# Tuning a nanobody against a Chitinophaga cytochrome c domain protein

The target, a cytochrome c domain-containing protein from Chitinophaga: MQIMKTLVSVFLMATLLWACSPGLNPENTAKVEEAFAKYEDSPGKTVFRDKCAKCHGYRLPETRLAEKWPKTIDKMAPKAKLTDDQKAAVLAFVTKYAKAS

The starting nanobody: EVQLVESGGGLVQPGGSLRLSCAASGYIENINFQGWYRQAPGKGREFVAAILRNDYTDYADSVKGRFTISRDNSKNTVYLQMNSLRAEDTAVYYCAAVGGGYGATLYWGQGTQVTVSS

A model of the two together, with the target as the first chain:
Amino acid sequence: MQIMKTLVSVFLMATLLWACSPGLNPENTAKVEEAFAKYEDSPGKTVFRDKCAKCHGYRLPETRLAEKWPKTIDKMAPKAKLTDDQKAAVLAFVTKYAKAS
Amino acid sequence: EVQLVESGGGLVQPGGSLRLSCAASGYIENINFQGWYRQAPGKGREFVAAILRNDYTDYADSVKGRFTISRDNSKNTVYLQMNSLRAEDTAVYYCAAVGGGYGATLYWGQGTQVTVSS
């Protein structure tokens, strides 16, 4: 049995499993610090960094257009237990750095 | 249902000032923030300024110190005072608002042209 065929199958299965866990891993402190260094400090940045990385990791602001963020944050806010002021701050942060249209 | 209408755009010389207004023609439940975006020719729409429900304000780096966002809730109106205008500020300026009610939505105005040219 050729090693190449076995490696390709393992790669495909591993790739499929990783598709269920997108985003920047919050436990990788160095990469998190690097990714967040480009954003100006704000209440929304702090809340996003502290509360908006579940097992899926961070979905950084640039990954979505501004129009997509309100619904995304509306769904996330109860799970992250955001107050209304925190939700507004996070919305302002992600829309400020949202994907350019 | 909700409509945002911008006004106050126009042609101005470098160093000049303009004041943009954005009036809402309807009710937006539990407004999270209101703000301004702009789109220059050949570029994407970019953030300019926002005012949050708790009156915190934020600005793009390129406009800090020159632009001021403010709000008059009695008139359902948000303003953008633009001072020390530069050619780089030439763009269509869009008012934006985010409601916090069921099915949260980003509302856009139709835009108002600001042209800074000598």

The site is mostly helical. The target offers a nonpolar patch built from Ala66, Pro70, Ala88, Leu91 and Ala92, alongside Thr95 and the charged Glu40, Glu67, Asp74, Lys87 and Lys96. The nanobody meets it with all three CDR loops and part of its framework, numbered here sequentially along the chain.

Every structure and outcome below is a computer prediction, untested in the lab. Each design is compared with the parent sequence, meaning the best one so far. Mutations are always in the binder and arrive in groups, so explanations are inferences.

1. p.Gly103Leu + p.Leu106Arg. In CDR3, Gly103 grazes the target's Asp74, while Leu106 rests on its Ala66 and Glu67. The design comes out far behind in the prediction, with no reliable placement on the target. Arginine could in principle pair with Glu67, but losing a nonpolar contact, or adding bulk at 103, may cost more.

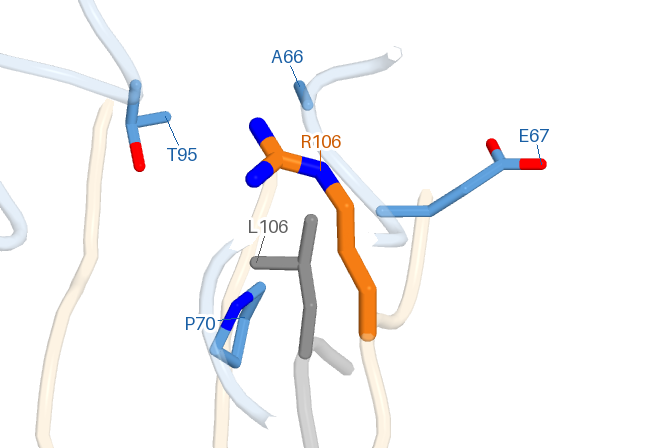
The binder's p.Leu106Arg near Ala66, Glu67, Pro70 and Thr95, with the old side chain gray, the new one orange and target residues blue. Each close-up shows one of several predicted models, with close polar atoms joined by dashes; some don't hold up in repeat predictions, and the text doesn't count them.

2. p.Asn32Leu + p.Asp58Ser + p.Tyr59Arg. Asn32 in CDR1 touches the target's Ala88 and Leu91. In CDR2, Asp58 forms a salt bridge with target Lys96, and the backbone of Tyr59 hydrogen-bonds to that lysine. Predicted binding is essentially unchanged, so the parent sequence stays. Leu32 lies against the target's Asp84, Lys87 and Ala88, and Arg59 keeps the backbone bond. Ser58 gives up the salt bridge, perhaps offset by removing a negative charge near target Glu40.

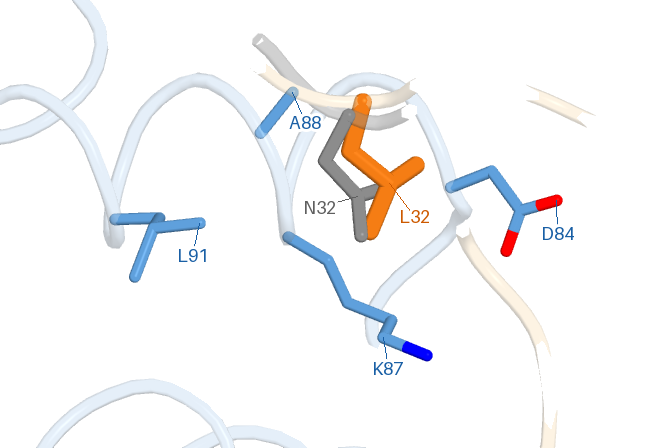
The binder's p.Asn32Leu with target Asp84, Lys87, Ala88 and Leu91.

3. p.Asn54Ser + p.Tyr56Gly + p.Tyr102Gly. In CDR2, Asn54 brushes target Asp85 and Tyr56 leans on target Pro43, while Tyr102 in CDR3 has no lasting contact. Predicted binding is reduced, and the model cannot settle on a complex. Aromatic rings stack well on proline, a contact glycine cannot supply, and the new glycines may also loosen both loops.

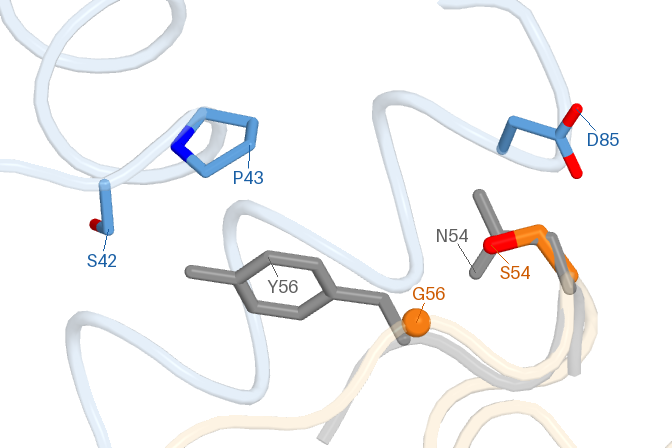
The binder's p.Tyr56Gly + p.Asn54Ser with target Ser42, Pro43 and Asp85.

4. p.Phe33Gln + p.Asp58Ser + p.Gly101Tyr. Phe33 in CDR1 covers the target's Leu91 and Thr95, Asp58 pairs with its Lys96, and Gly101 in CDR3 skims its Asp74. Predicted binding is sharply reduced, with no dependable docking. Ser58 was tolerated in design 2, so suspicion falls on polar glutamine facing a hydrophobic patch, or on the bulk of Tyr101.

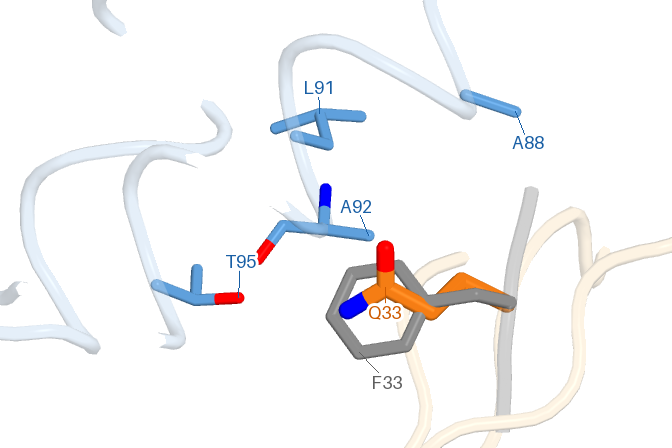
The binder's p.Phe33Gln, overlaid on the parent sequence's pose, with target Ala88, Leu91, Ala92 and Thr95.

5. p.Phe33Tyr + p.Ala104Ser + p.Leu106Phe. Phe33 sits on the target's Leu91 and Thr95, Ala104 in CDR3 on its Pro70 and Asp74, and Leu106 on its Ala66 and Glu67. This design comes out ahead in the prediction and becomes the parent sequence. Tyr33 contacts target Ala92, and Ser104 hydrogen-bonds to Asp74 through both side chain and backbone. Phe106 keeps leucine's partners and also reaches Pro70 and Thr95. Broader nonpolar cover and a hydroxyl for the carboxylate may both help.

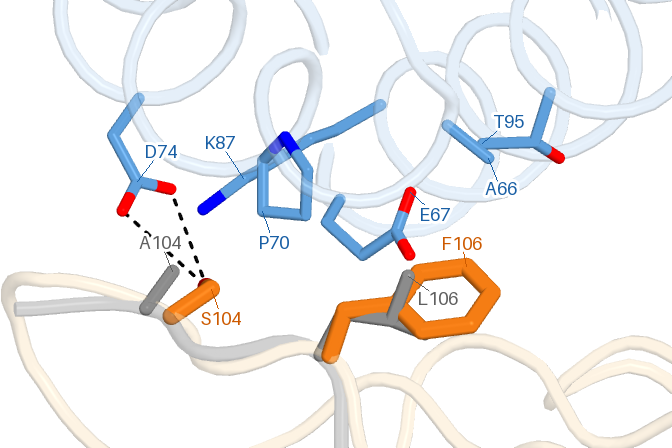
The binder's p.Leu106Phe + p.Ala104Ser with target Ala66, Glu67, Pro70, Asp74, Lys87 and Thr95.

6. p.Tyr33His + p.Gly103Pro. Tyr33 rests on target Ala92, and the backbone of Gly103 now hydrogen-bonds to target Asp74. Predicted binding is improved, and both mutations carry forward. His33 lies on the target's Leu91 and Ala92 and hydrogen-bonds to its Thr95. Pro103 loses the backbone bond, but neighbouring Gly101 gains one to target Lys87, and Tyr102 settles on target Asp74 and Pro78. Proline may stiffen CDR3 in a useful shape.

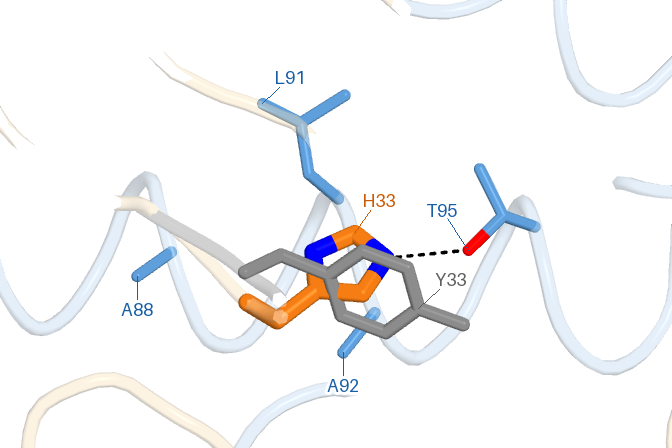
The binder's p.Tyr33His with target Ala88, Leu91, Ala92 and Thr95.

7. p.Leu52Pro + p.Val98Phe + p.Phe106Leu. Leu52 in CDR2 covers the target's Ala89 and Ala92, Val98 in CDR3 lightly touches its Pro70 and Leu91, and Phe106 spans its Ala66, Glu67, Pro70 and Thr95. In the prediction, the design falls far behind. Pro52 loses steady contact, and Leu106 retains only Glu67. Phe98 reaches Pro70 and Thr95, apparently too little compensation.

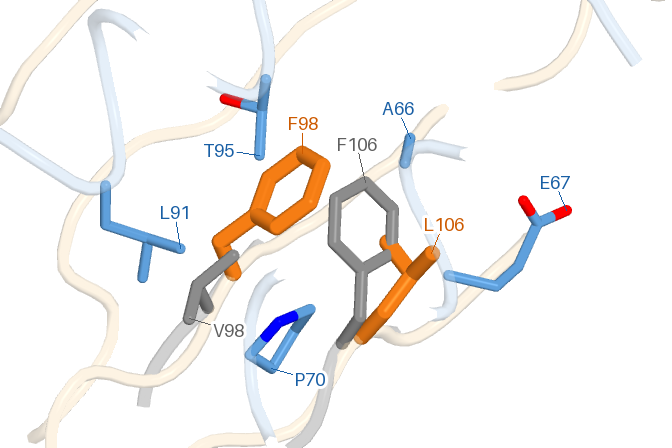
The binder's p.Phe106Leu + p.Val98Phe with target Ala66, Glu67, Pro70, Leu91 and Thr95.

8. p.Asp58Glu + p.Pro103Ala + p.Phe106Trp. Asp58 pairs with target Lys96, Pro103 grazes target Asp74, and Phe106 covers the patch around target Pro70. Predicted binding is greatly reduced. Glu58 keeps the salt bridge and Ala103 still grazes Asp74, but Trp106 loses Ala66 and Glu67. The binder's His33 and Tyr37 also lose hydrogen bonds to target Thr95, so the larger ring may be shifting the interface.

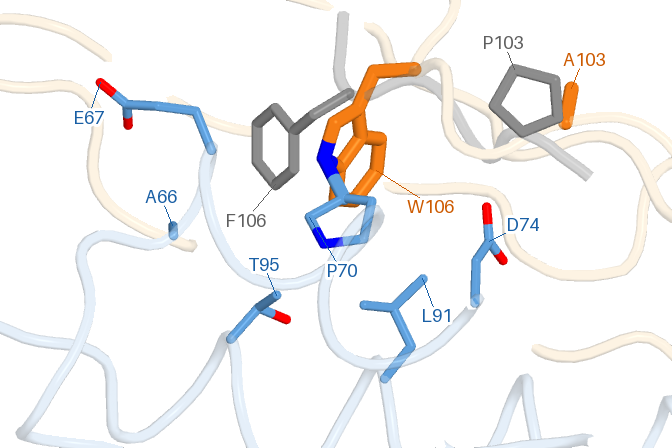
The binder's p.Phe106Trp + p.Pro103Ala with target Ala66, Glu67, Pro70, Asp74, Leu91 and Thr95.

9. p.Tyr59Arg + p.Gly101Asp + p.Phe106Tyr. The backbones of Tyr59 and Gly101 bond to the target's Lys96 and Lys87 respectively, and Phe106 stretches from its Ala66 to its Thr95. The design lands far behind in the prediction. Both backbone bonds disappear, and Tyr106 loses Thr95. Arg59 was tolerated in design 2, so likelier causes are the hydroxyl at 106 or Asp101 bringing negative charge toward target Asp74.

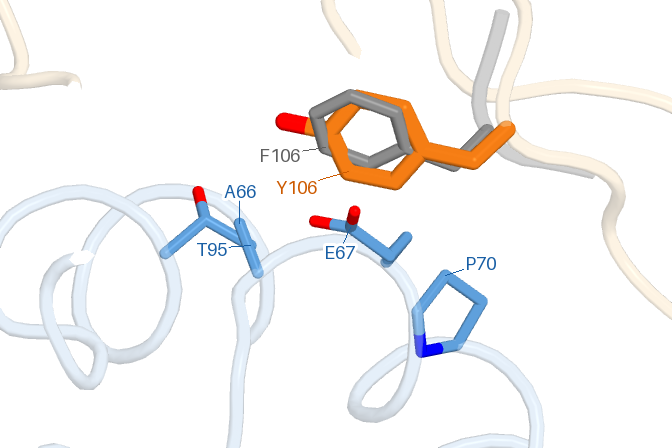
The binder's p.Phe106Tyr with target Ala66, Glu67, Pro70 and Thr95.

10. p.Asn32Tyr + p.His33Tyr + p.Gln34Asn. In CDR1, Asn32 touches the target's Ala88 and Leu91, His33 covers its Leu91 and Ala92 while bonding to Thr95, and Gln34 makes no steady contact. Predicted binding is improved, giving a new parent sequence. Both tyrosines keep their predecessors' partners, Asn34 stays clear of the target, and Leu52 gains target Ala88. Larger rings may cover the helix more fully, though the contacts alone do not explain the gain, since some hydrogen bonds elsewhere are lost.

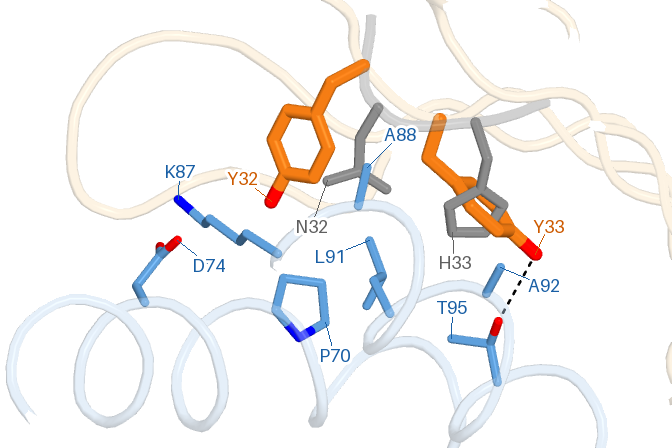
The binder's p.His33Tyr + p.Asn32Tyr with target Pro70, Asp74, Lys87, Ala88, Leu91, Ala92 and Thr95.

11. p.Tyr32Trp + p.Leu52Phe + p.Asp58His. Tyr32 rests on the target's Ala88 and Leu91, Leu52 on its Ala88 and Ala92, and Asp58 pairs with its Lys96. Predicted binding is heavily reduced, and no convincing complex forms. Enlarging two side chains around Ala88 may crowd the helix, while histidine gives up the negative charge facing the lysine.

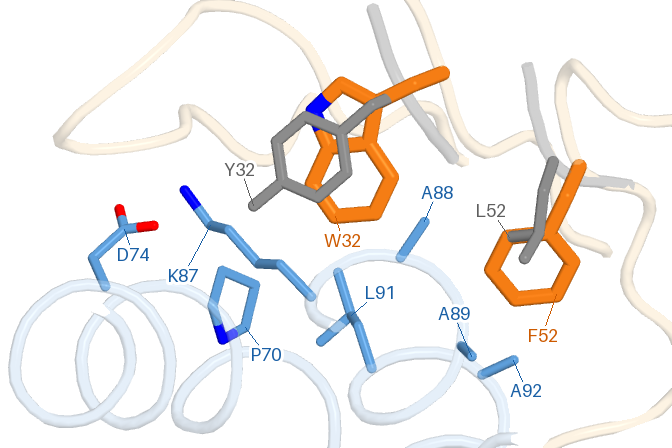
The binder's p.Tyr32Trp + p.Leu52Phe with target Lys87, Ala88, Ala89, Leu91 and Ala92.

12. p.Leu52Ala + p.Tyr56Leu + p.Phe106Arg. Leu52 covers the target's Ala88 and Ala92, Tyr56 its Pro43, and Phe106 its Ala66, Glu67 and Pro70. The prediction puts this design far behind, its position on the target uncertain. Alanine probably leaves a gap, and two aromatic contacts are removed. As in design 1, arginine at 106 may suit the largely nonpolar surface poorly.

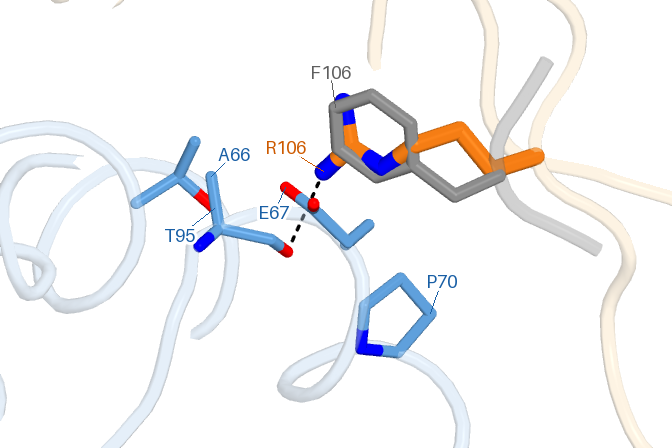
The binder's p.Phe106Arg with target Ala66, Glu67, Pro70 and Thr95.

13. p.Leu52Tyr + p.Val98Thr + p.Pro103Leu. Leu52 lies on the target's Ala88 and Ala92, Val98 now sits firmly on its Pro70 and Leu91, and Pro103 skims its Asp74. Predicted binding is much reduced, with no trustworthy pose. Tyrosine may be too large at 52, threonine puts a hydroxyl into a greasy spot, and CDR3 loses proline's constraint.

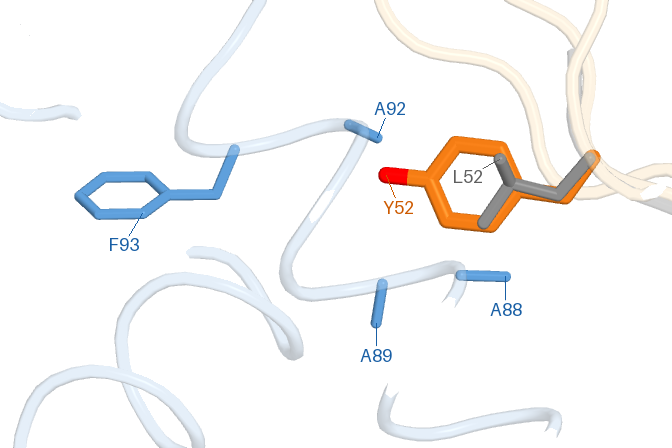
The binder's p.Leu52Tyr with target Ala88, Ala89, Ala92 and Phe93.

14. p.Tyr56Phe + p.Ser104Leu + p.Phe106Leu. Tyr56 leans on target Pro43, Ser104 hydrogen-bonds to target Asp74, and Phe106 covers target Ala66, Glu67 and Pro70. The design comes out behind in the prediction. Phe56 keeps Pro43, but Leu106 falls short of Pro70. Leu104 presses against the target's Pro70, Asp74 and Leu91 without the hydrogen bonds, which suggests that extra nonpolar contact does not replace them.

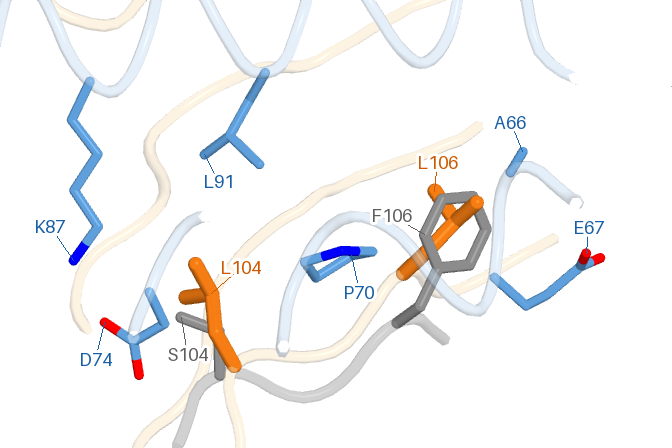
The binder's p.Ser104Leu + p.Phe106Leu with target Ala66, Glu67, Pro70, Asp74, Lys87 and Leu91.

15. p.Tyr33Arg + p.Val98Gly + p.Ser104Ile. Tyr33 covers the target's Leu91 and Ala92 and bonds to its Thr95, Val98 touches its Pro70 and Leu91, and Ser104 bonds to its Asp74. Predicted binding is steeply reduced, and the model finds no secure arrangement. Charge on the hydrophobic patch, a cavity at 98 and the missing hydroxyl at 104 could each contribute.

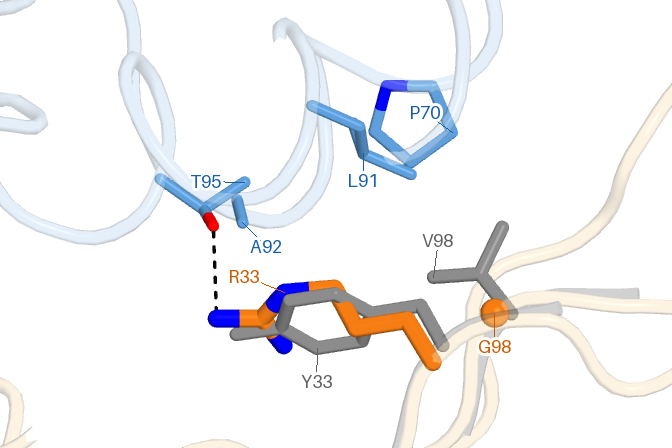
The binder's p.Tyr33Arg + p.Val98Gly with target Pro70, Leu91, Ala92 and Thr95.

16. p.Tyr32Asn + p.Tyr33Phe + p.Tyr102Trp. Tyr32 and Tyr33 cover the target's Ala88, Leu91 and Ala92, with Tyr33 bonding to its Thr95, and Tyr102 lies against its Asp74. The design comes out far behind in the prediction. The new side chains keep the same neighbours, but Phe33 cannot hydrogen-bond to Thr95. In the framework, Tyr37 loses target Ala66 while gaining a bond to Thr95's backbone, and Arg45 loses its bond to target Ser101. These modest shifts only partly explain so large a drop.

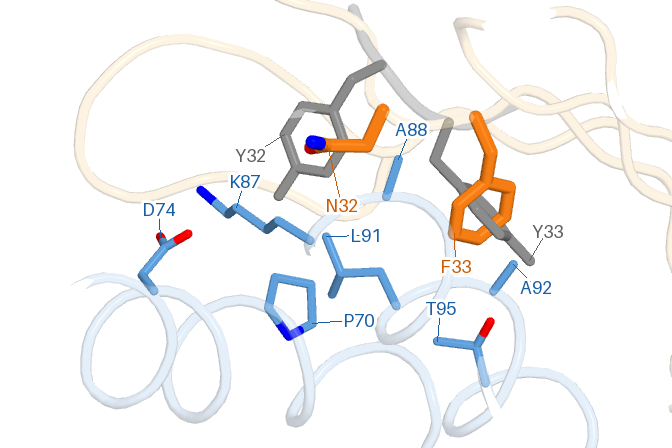
The binder's p.Tyr33Phe + p.Tyr32Asn with target Ala88, Leu91, Ala92 and Thr95.

The best overall is design 10, far ahead of the start in the prediction and with a confidently modelled interface. It carries p.Asn32Tyr + p.Phe33Tyr + p.Gln34Asn + p.Gly103Pro + p.Ala104Ser + p.Leu106Phe.

Its sequence: EVQLVESGGGLVQPGGSLRLSCAASGYIENIYYNGWYRQAPGKGREFVAAILRNDYTDYADSVKGRFTISRDNSKNTVYLQMNSLRAEDTAVYYCAAVGGGYPSTFYWGQGTQVTVSS

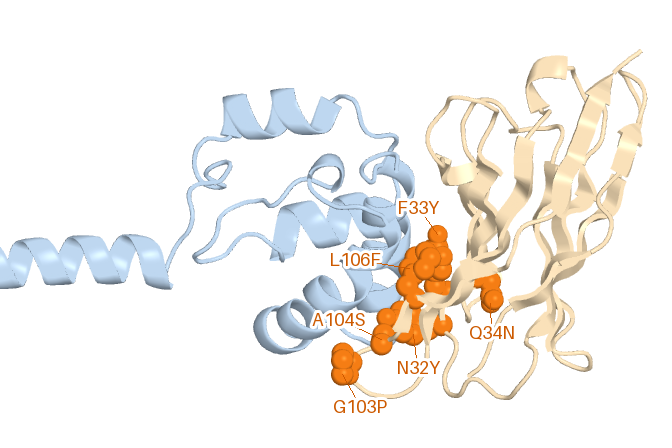
The whole final complex, target pale blue and binder pale orange, with side chains that differ from the start as orange spheres.

So what does this target want? The predictions favor close-fitting cover of its nonpolar helical surface, with well-placed hydrogen bonds, though no mutation was tested alone. Over the target's Ala88, Leu91 and Ala92, they favor tyrosine at binder position 32, leucine at 52, and a ring at 33 that can also bond to Thr95, as tyrosine and histidine do. Around target Pro70 they favor valine at 98 and phenylalanine at 106. Target Asp74 pairs well with serine at 104, with proline beside it at 103. At the edge, an aromatic at 56 covers target Pro43 and Asp58 meets target Lys96, although that salt bridge looks dispensable in at least one setting.

The predictions disfavor designs with arginine at 33 or 106, glutamine at 33, large nonpolar side chains at 104, or replacements for Gly101. Bigger is not reliably better either: every design that replaces Leu52 or Phe106, whether with something larger or smaller, comes out behind in the prediction.